A binder for this site on the ParE-like toxin of a Cupriavidus toxin/antitoxin system had to deal with mixed chemistry. Hydrophobic side chains on the strands lay beside a partly polar helix, an acidic residue and an arginine-rich tail, so covering the surface meant accommodating both oily and charged groups. The structures and effects on binding described here were all predicted by computation, and none was measured.

Target sequence: MKLLWTPQALKQRIAIRSFIAQHDPIAAVRMERRLNEAAARLLHFPELGTASRCTGAREYVAHEHYRLIYEFNEGVIWIIGIAHTSRRSL

Starting antibody Fv: VH: EVQLQQSGAEIVRSGASVKLSCAASGFTYPNPIIHWVKQRPEQGLEWIGWIFLFNGRKAYAPKFQGKATMTADTSSNTAYLQLSRLTSEDTAVYFCNGDPGFYSPDNESYWGQGTTLTVSS VL: DVLMTQTPLSLPVSLGDQASISCRSSQSLLDDYGDNLLEWYLQKPGQSPKLLIYKASNRASGVPDRFSGSGSGTDFTLKISRVEAEDLGVYYCFQNFELPQTFGGGTKLEIK

The two are predicted to dock like this:
């Protein structure tokens, strides 16, 4: 089982950290840890996220404000994005 | 700024094929999801399918399987829609619609200007 | 396939009127997170469609607050509190819940 981050998802992760750090650098570090721990849970439980009936991409609630968007195929998990919970779904 | 630039109008003979393009620029994420939508004259909107520019994953509406072929060129951030064995029923405006594919801060859906296809007998 | 039925097909109004457009789906659009995956689009004459409402009730960026979406499950409504000339055109509901994604048949908002 492999877990990989797309370049886009890495850019989003950096943007989230930077946005939070403008107001609270400690909270930014805590959020990055939360997102990493959520991704690590998907390695053990790749079907925790709810699959879209449209795209097949899965959404996993990592935090009350953030979902991990990922695909799980043939033993590989691709984190393809991070979405704010109040935003438009895939 | 985000733009979807569609290829110009086409007049094509019945029975032939055509390839339409939709070039995405200005997206924060280099490989968005592109939807294709058909609108016949004086008719409503029909969803054709979507394609992930990131990895080429795609899905078609059943009506368009065998008629439409979606492809992508990630290096130019361009989606293509090929229509085969054209008939008068394929005469329509074809729109592309870009979704970033991720929950970005922008709650926007970006549309190309549409490409008019006319199938002549 | 999820069938999307819009009523009315044509809605003549005077400027300043309230308008109400209905969309009914053949199955529930409510996902596991409690979100209704229903969108509303406006296509003005000669233009591409533009997103108005997502998740049944959330206005897209730049959409005036005179537009409101409501409903859940299978029954959805778009309301325009005070119709302006720029609101004229064809309104489509769209489900993003299940393949194949489908549009409603459209509702034409036009001047009496």

Numbering is sequential along each chain and follows no antibody scheme. Each step was made on the best design so far, called the template, and compared with it.

Step 1 changed heavy-chain arginine 57 to phenylalanine in CDR-H2. The arginine had formed a salt bridge with target Glu71 and a hydrogen bond to the backbone of target Thr55. Predicted affinity fell, and the mutation was dropped. The variant could not be placed reliably on the target, but phenylalanine can supply neither polar interaction, which probably explained the loss.

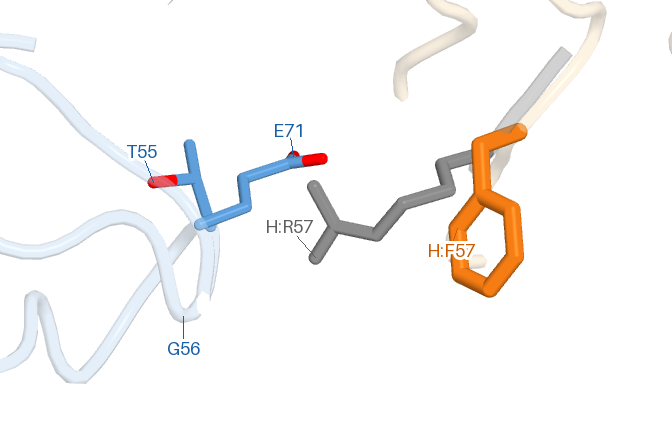
Heavy-chain arginine 57 to phenylalanine, overlaid on the template's pose near target Thr55 and Glu71, with the old side chain gray, the new one orange and target residues blue. These views use one predicted model apiece and draw its polar contacts as dashes; the text counts only contacts that most of the models share.

Step 2 took light-chain phenylalanine 97 to tyrosine in CDR-L3, where the ring had rested against target Arg53. The variant outperformed the template in silico and replaced it. Tyrosine kept the packing and added a hydrogen bond to Arg53, suggesting that an aromatic side chain with some polarity suited this charged neighbor.

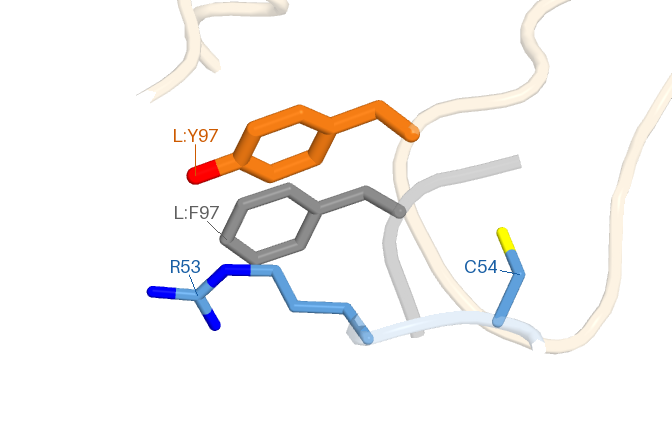
Light-chain phenylalanine 97 to tyrosine beside target Arg53 and Cys54.

Step 3 combined heavy-chain tyrosine 103 to phenylalanine in CDR-H3 with light-chain tyrosine 33 to phenylalanine in CDR-L1. The former tyrosine had packed against target Gln12 and Ile16, while the latter had touched target Val61 and Arg67 and hydrogen-bonded to the Glu59 backbone. Predicted affinity fell sharply, so the template stayed. Without a dependable pose, the contacts offered no explanation, and neither mutation could be singled out.

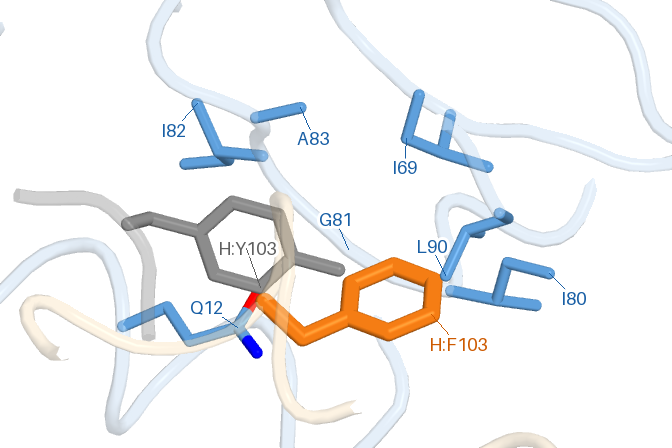
Heavy-chain tyrosine 103 to phenylalanine, overlaid on the template's pose near target Gln12, Ile80 and Ile82.

Step 4 paired heavy-chain glycine 101 to isoleucine in CDR-H3 with light-chain tyrosine 33 to asparagine. The glycine had only grazed target Gln12 and Arg87, and the tyrosine had contacted target Glu59, Val61 and Arg67. Predicted affinity rose, and both mutations were carried forward. The asparagine packed against and hydrogen-bonded to target Thr50, whereas the isoleucine merely brushed Arg87 in this model, and some packing elsewhere disappeared. The new polar contact or a less flexible CDR-H3 may have helped, but their effects were not separated.

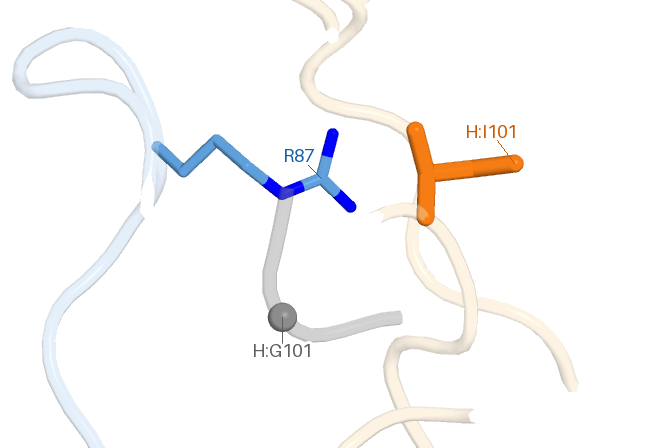
Heavy-chain glycine 101 to isoleucine near target Arg87, with the old binder overlaid on the new pose.

Step 5 changed light-chain leucine 99 to asparagine, at a CDR-L3 position that lay against target Cys54. Predicted affinity was essentially unchanged, and leucine stayed. Asparagine preserved the contact and added a hydrogen bond to the Cys54 backbone, perhaps only repaying the cost of taking an amide out of water.

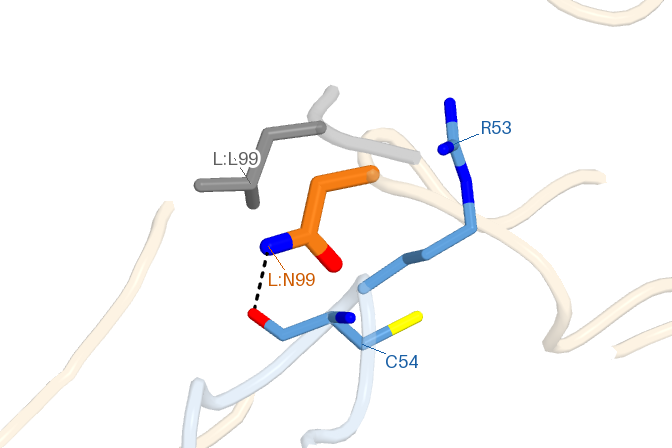
Light-chain leucine 99 to asparagine beside target Arg53 and Cys54.

Step 6 took heavy-chain serine 104 to asparagine in CDR-H3. The serine had made glancing contact with target His84 and Arg87. In silico the variant ran level with the template and was not kept. Asparagine still only skimmed His84, and contacts gained elsewhere with target Ala15, Tyr66 and Ser86 brought no evident benefit.

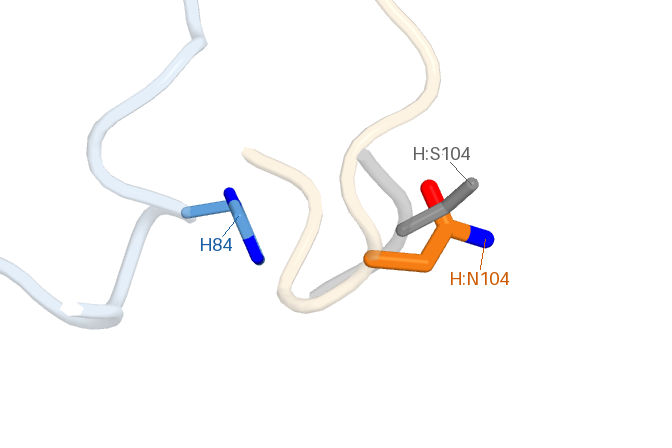
Heavy-chain serine 104 to asparagine near target His84.

Step 7 changed heavy-chain isoleucine 33 to tyrosine in CDR-H1, where isoleucine had packed against target Leu90. This design outperformed its parent in silico and became the template. Tyrosine retained Leu90, reached target Thr55 and hydrogen-bonded to Glu71, although heavy-chain Phe52 lost its own Thr55 contact. A long ring with a polar tip plausibly suited this boundary between hydrophobic and polar surface.

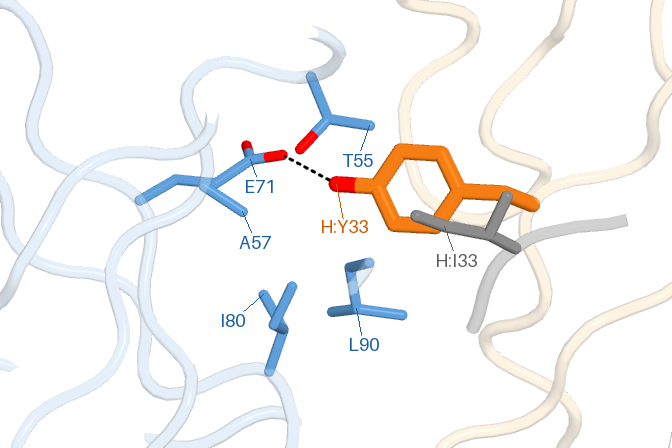
Heavy-chain isoleucine 33 to tyrosine among target Thr55, Glu71 and Leu90.

Step 8 took light-chain asparagine 96 to methionine in CDR-L3. The asparagine had sat at the fringe of target Cys54 and Ser89. Predicted affinity fell, and the mutation was discarded. Methionine also approached target Arg88 and Leu90 but packed firmly against nothing, so it may have added bulk where a small polar group fitted better.

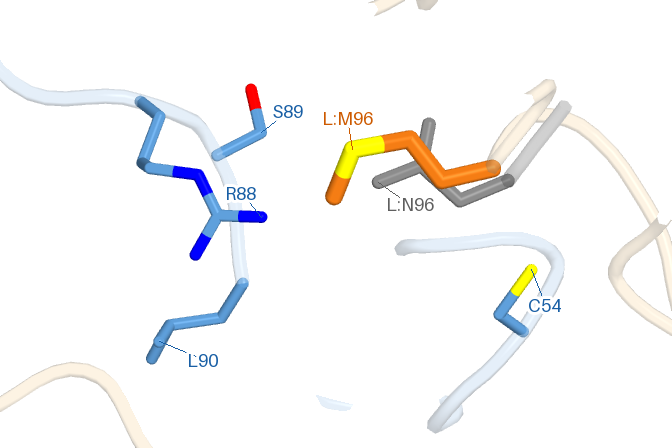
Light-chain asparagine 96 to methionine near target Cys54, Arg88, Ser89 and Leu90.

Step 9 changed light-chain tyrosine 97 to tryptophan, replacing the ring that packed against and hydrogen-bonded to target Arg53. Predicted affinity held steady, and tyrosine remained. Tryptophan kept the packing without the hydrogen bond. Its broader ring may have compensated, so that bond did not appear indispensable.

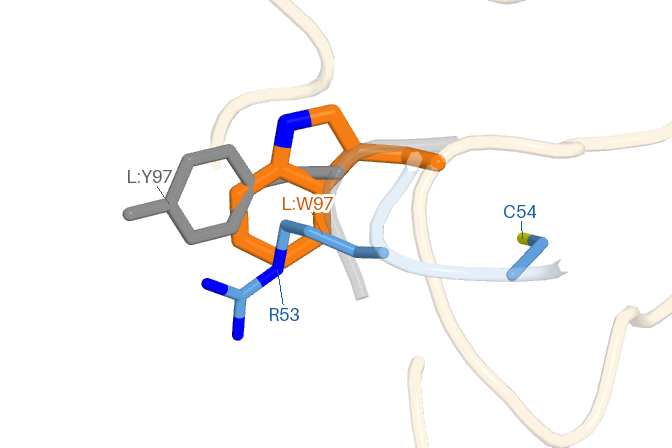
Light-chain tyrosine 97 to tryptophan beside target Arg53 and Cys54.

Step 10 took heavy-chain phenylalanine 54 to proline in CDR-H2. The phenylalanine had covered target Thr6 and Trp78. The variant underperformed in silico and was set aside. Proline retained only Trp78, and the pose shifted. Other heavy-chain aromatics gained packing, but the losses included the salt bridge from heavy-chain Asp99 to target Arg88 and the contact of heavy-chain Tyr33 with target Leu90. Proline's smaller surface or constrained backbone could have been responsible.

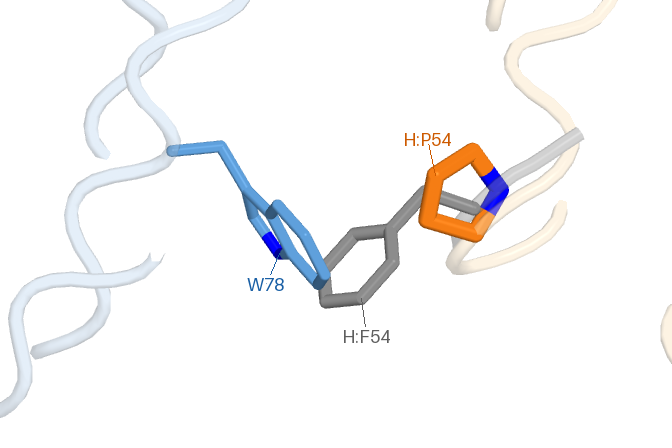
Heavy-chain phenylalanine 54 to proline near target Trp78, with the old binder overlaid on the new pose.

Step 11 made three heavy-chain mutations: tyrosine 29 to glutamine in CDR-H1, tyrosine 33 to aspartate and tyrosine 103 to tryptophan. The first tyrosine had touched target Gln8, and the second target Thr55, Glu71 and Leu90. The third had lain against target Gln12, Ala15, Ile16 and Tyr66, with a backbone hydrogen bond to Ile82. Predicted affinity fell steeply, and none was kept. No reliable pose emerged. Aspartate might have repelled Glu71, or tryptophan crowded the helix, but neither idea was tested alone.

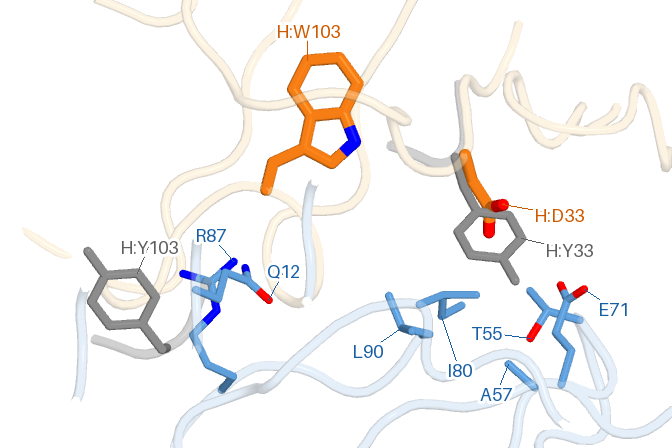
Heavy-chain tyrosine 103 to tryptophan and tyrosine 33 to aspartate, overlaid on the template's pose near target Gln12, Thr55, Glu71 and Leu90.

Step 12 changed heavy-chain isoleucine 101 to valine. In the current template's model, the isoleucine nestled against target Ile69, Ile80, Gly81, Ala83 and Leu90, and its backbone hydrogen-bonded to Gln12. Valine underperformed in silico, so isoleucine stayed. The shorter side chain only grazed target Ile80, Gly81 and Arg87, and heavy-chain Asp99 lost its salt bridge to target Arg88. One extra carbon apparently mattered for filling this hydrophobic patch.

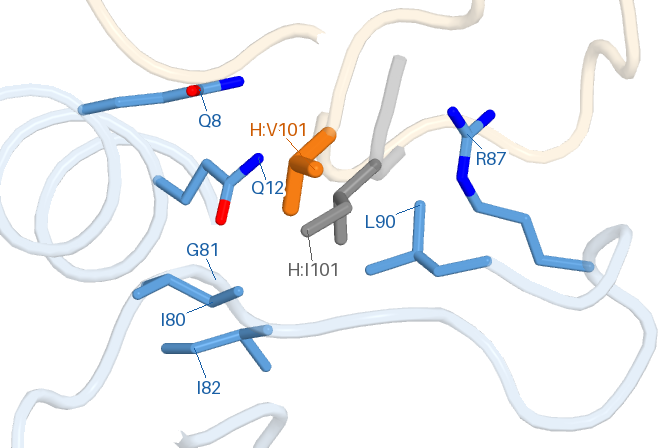
Heavy-chain isoleucine 101 to valine among target Gln12, Ile80, Gly81 and Leu90.

Step 13 combined heavy-chain proline 100 to valine, heavy-chain tyrosine 103 to phenylalanine and light-chain aspartate 35 to glutamate. The proline's backbone in CDR-H3 had hydrogen-bonded to target Arg87, the tyrosine had lain against the target helix and Tyr66, and the CDR-L1 aspartate had no stable contact. Together they outperformed the template in silico and were adopted. Valine only brushed Arg87, phenylalanine kept the tyrosine's contacts, glutamate remained unengaged, and two light-chain contacts with target Arg88 vanished. These contacts did not explain the gain, but phenylalanine 103, also present in step 3, was evidently acceptable in this background.

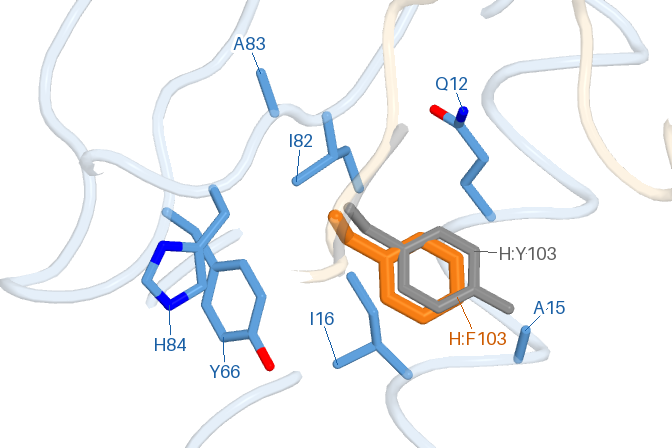
Heavy-chain tyrosine 103 to phenylalanine beside target Gln12, Ala15, Ile16 and Tyr66.

Step 14 brought together heavy-chain proline 30 to glycine, heavy-chain tyrosine 33 to lysine and light-chain aspartate 32 to asparagine. The proline had skimmed target Gln8 and Gln12, the tyrosine had packed against Thr55 and Leu90, and the CDR-L1 aspartate had grazed Thr50. Predicted affinity fell, leaving the template unchanged. Lysine kept only Thr55, glycine stayed peripheral and asparagine had no lasting contact. Elsewhere, hydrogen bonds to target Gln12 and Ile80 appeared while those to Arg53 and Cys54 disappeared. Losing the ring against Leu90 was one possible cause among several.

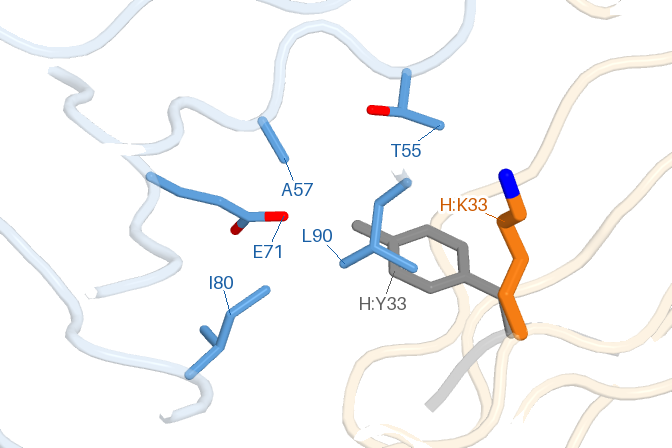
Heavy-chain tyrosine 33 to lysine among target Thr55, Glu71 and Leu90.

Step 15 changed light-chain aspartate 31 to asparagine, at a CDR-L1 position with no persistent target contact. The variant underperformed in silico and was dropped. Asparagine made only faint contact with target Thr50, which explained little. Removing a negative charge may have weakened longer-range attraction to this arginine-rich site.

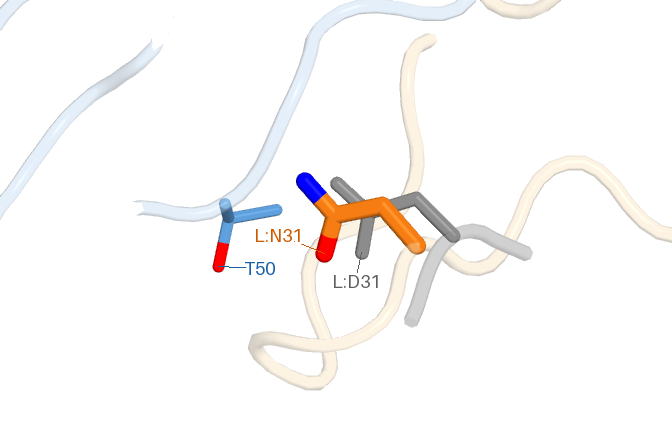
Light-chain aspartate 31 to asparagine near target Thr50.

Step 16 took heavy-chain proline 30 to methionine in CDR-H1, where proline had lightly touched target Gln8 and Gln12. Predicted affinity rose, and the mutation was kept. Methionine was equally peripheral, but the backbone of neighboring heavy-chain Tyr29 gained a hydrogen bond to target Gln12. The loop may have settled better, although the same bond had appeared in step 14 without a net benefit.

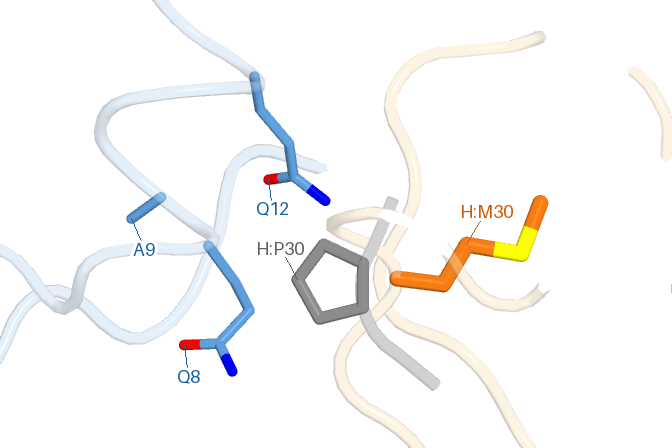
Heavy-chain proline 30 to methionine near target Gln8, Ala9 and Gln12.

The step 16 design was the best overall and far outperformed the starting antibody in silico, with a confidently predicted interface. It carried heavy-chain Met30, Tyr33, Val100, Ile101 and Phe103, plus light-chain Asn33, Glu35 and Tyr97.

Final sequence: VH: EVQLQQSGAEIVRSGASVKLSCAASGFTYMNPYIHWVKQRPEQGLEWIGWIFLFNGRKAYAPKFQGKATMTADTSSNTAYLQLSRLTSEDTAVYFCNGDVIFFSPDNESYWGQGTTLTVSS VL: DVLMTQTPLSLPVSLGDQASISCRSSQSLLDDNGENLLEWYLQKPGQSPKLLIYKASNRASGVPDRFSGSGSGTDFTLKISRVEAEDLGVYYCFQNYELPQTFGGGTKLEIK

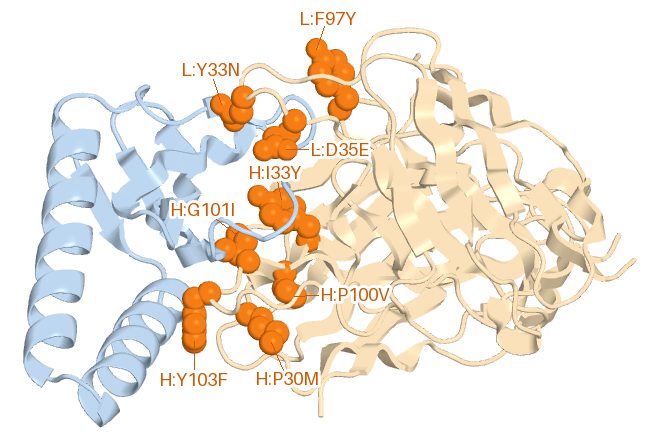
The final complex, with the target pale blue, the binder pale orange and side chains that differ from the start shown as orange spheres.

Overall, the predictions favored a hydrophobic center supplied by the heavy chain: isoleucine at 101 against target Ile69, Ile80 and Leu90, tyrosine at 33 across Thr55 and Leu90, and aromatic rings at 54 against Thr6 and Trp78 and at 103 against the helix. Around it, they favored a polar aromatic at light-chain 97 for target Arg53 and complementary charges, with heavy-chain Arg57 meeting target Glu71, and heavy-chain Asp99 and light-chain Glu39 meeting target Arg88. They disfavored shortening heavy-chain 101, proline at heavy-chain 54, phenylalanine at heavy-chain 57, methionine at light-chain 96 and neutralizing light-chain Asp31. Charged residues at heavy-chain 33 also looked unpromising, though they were tried only alongside other mutations.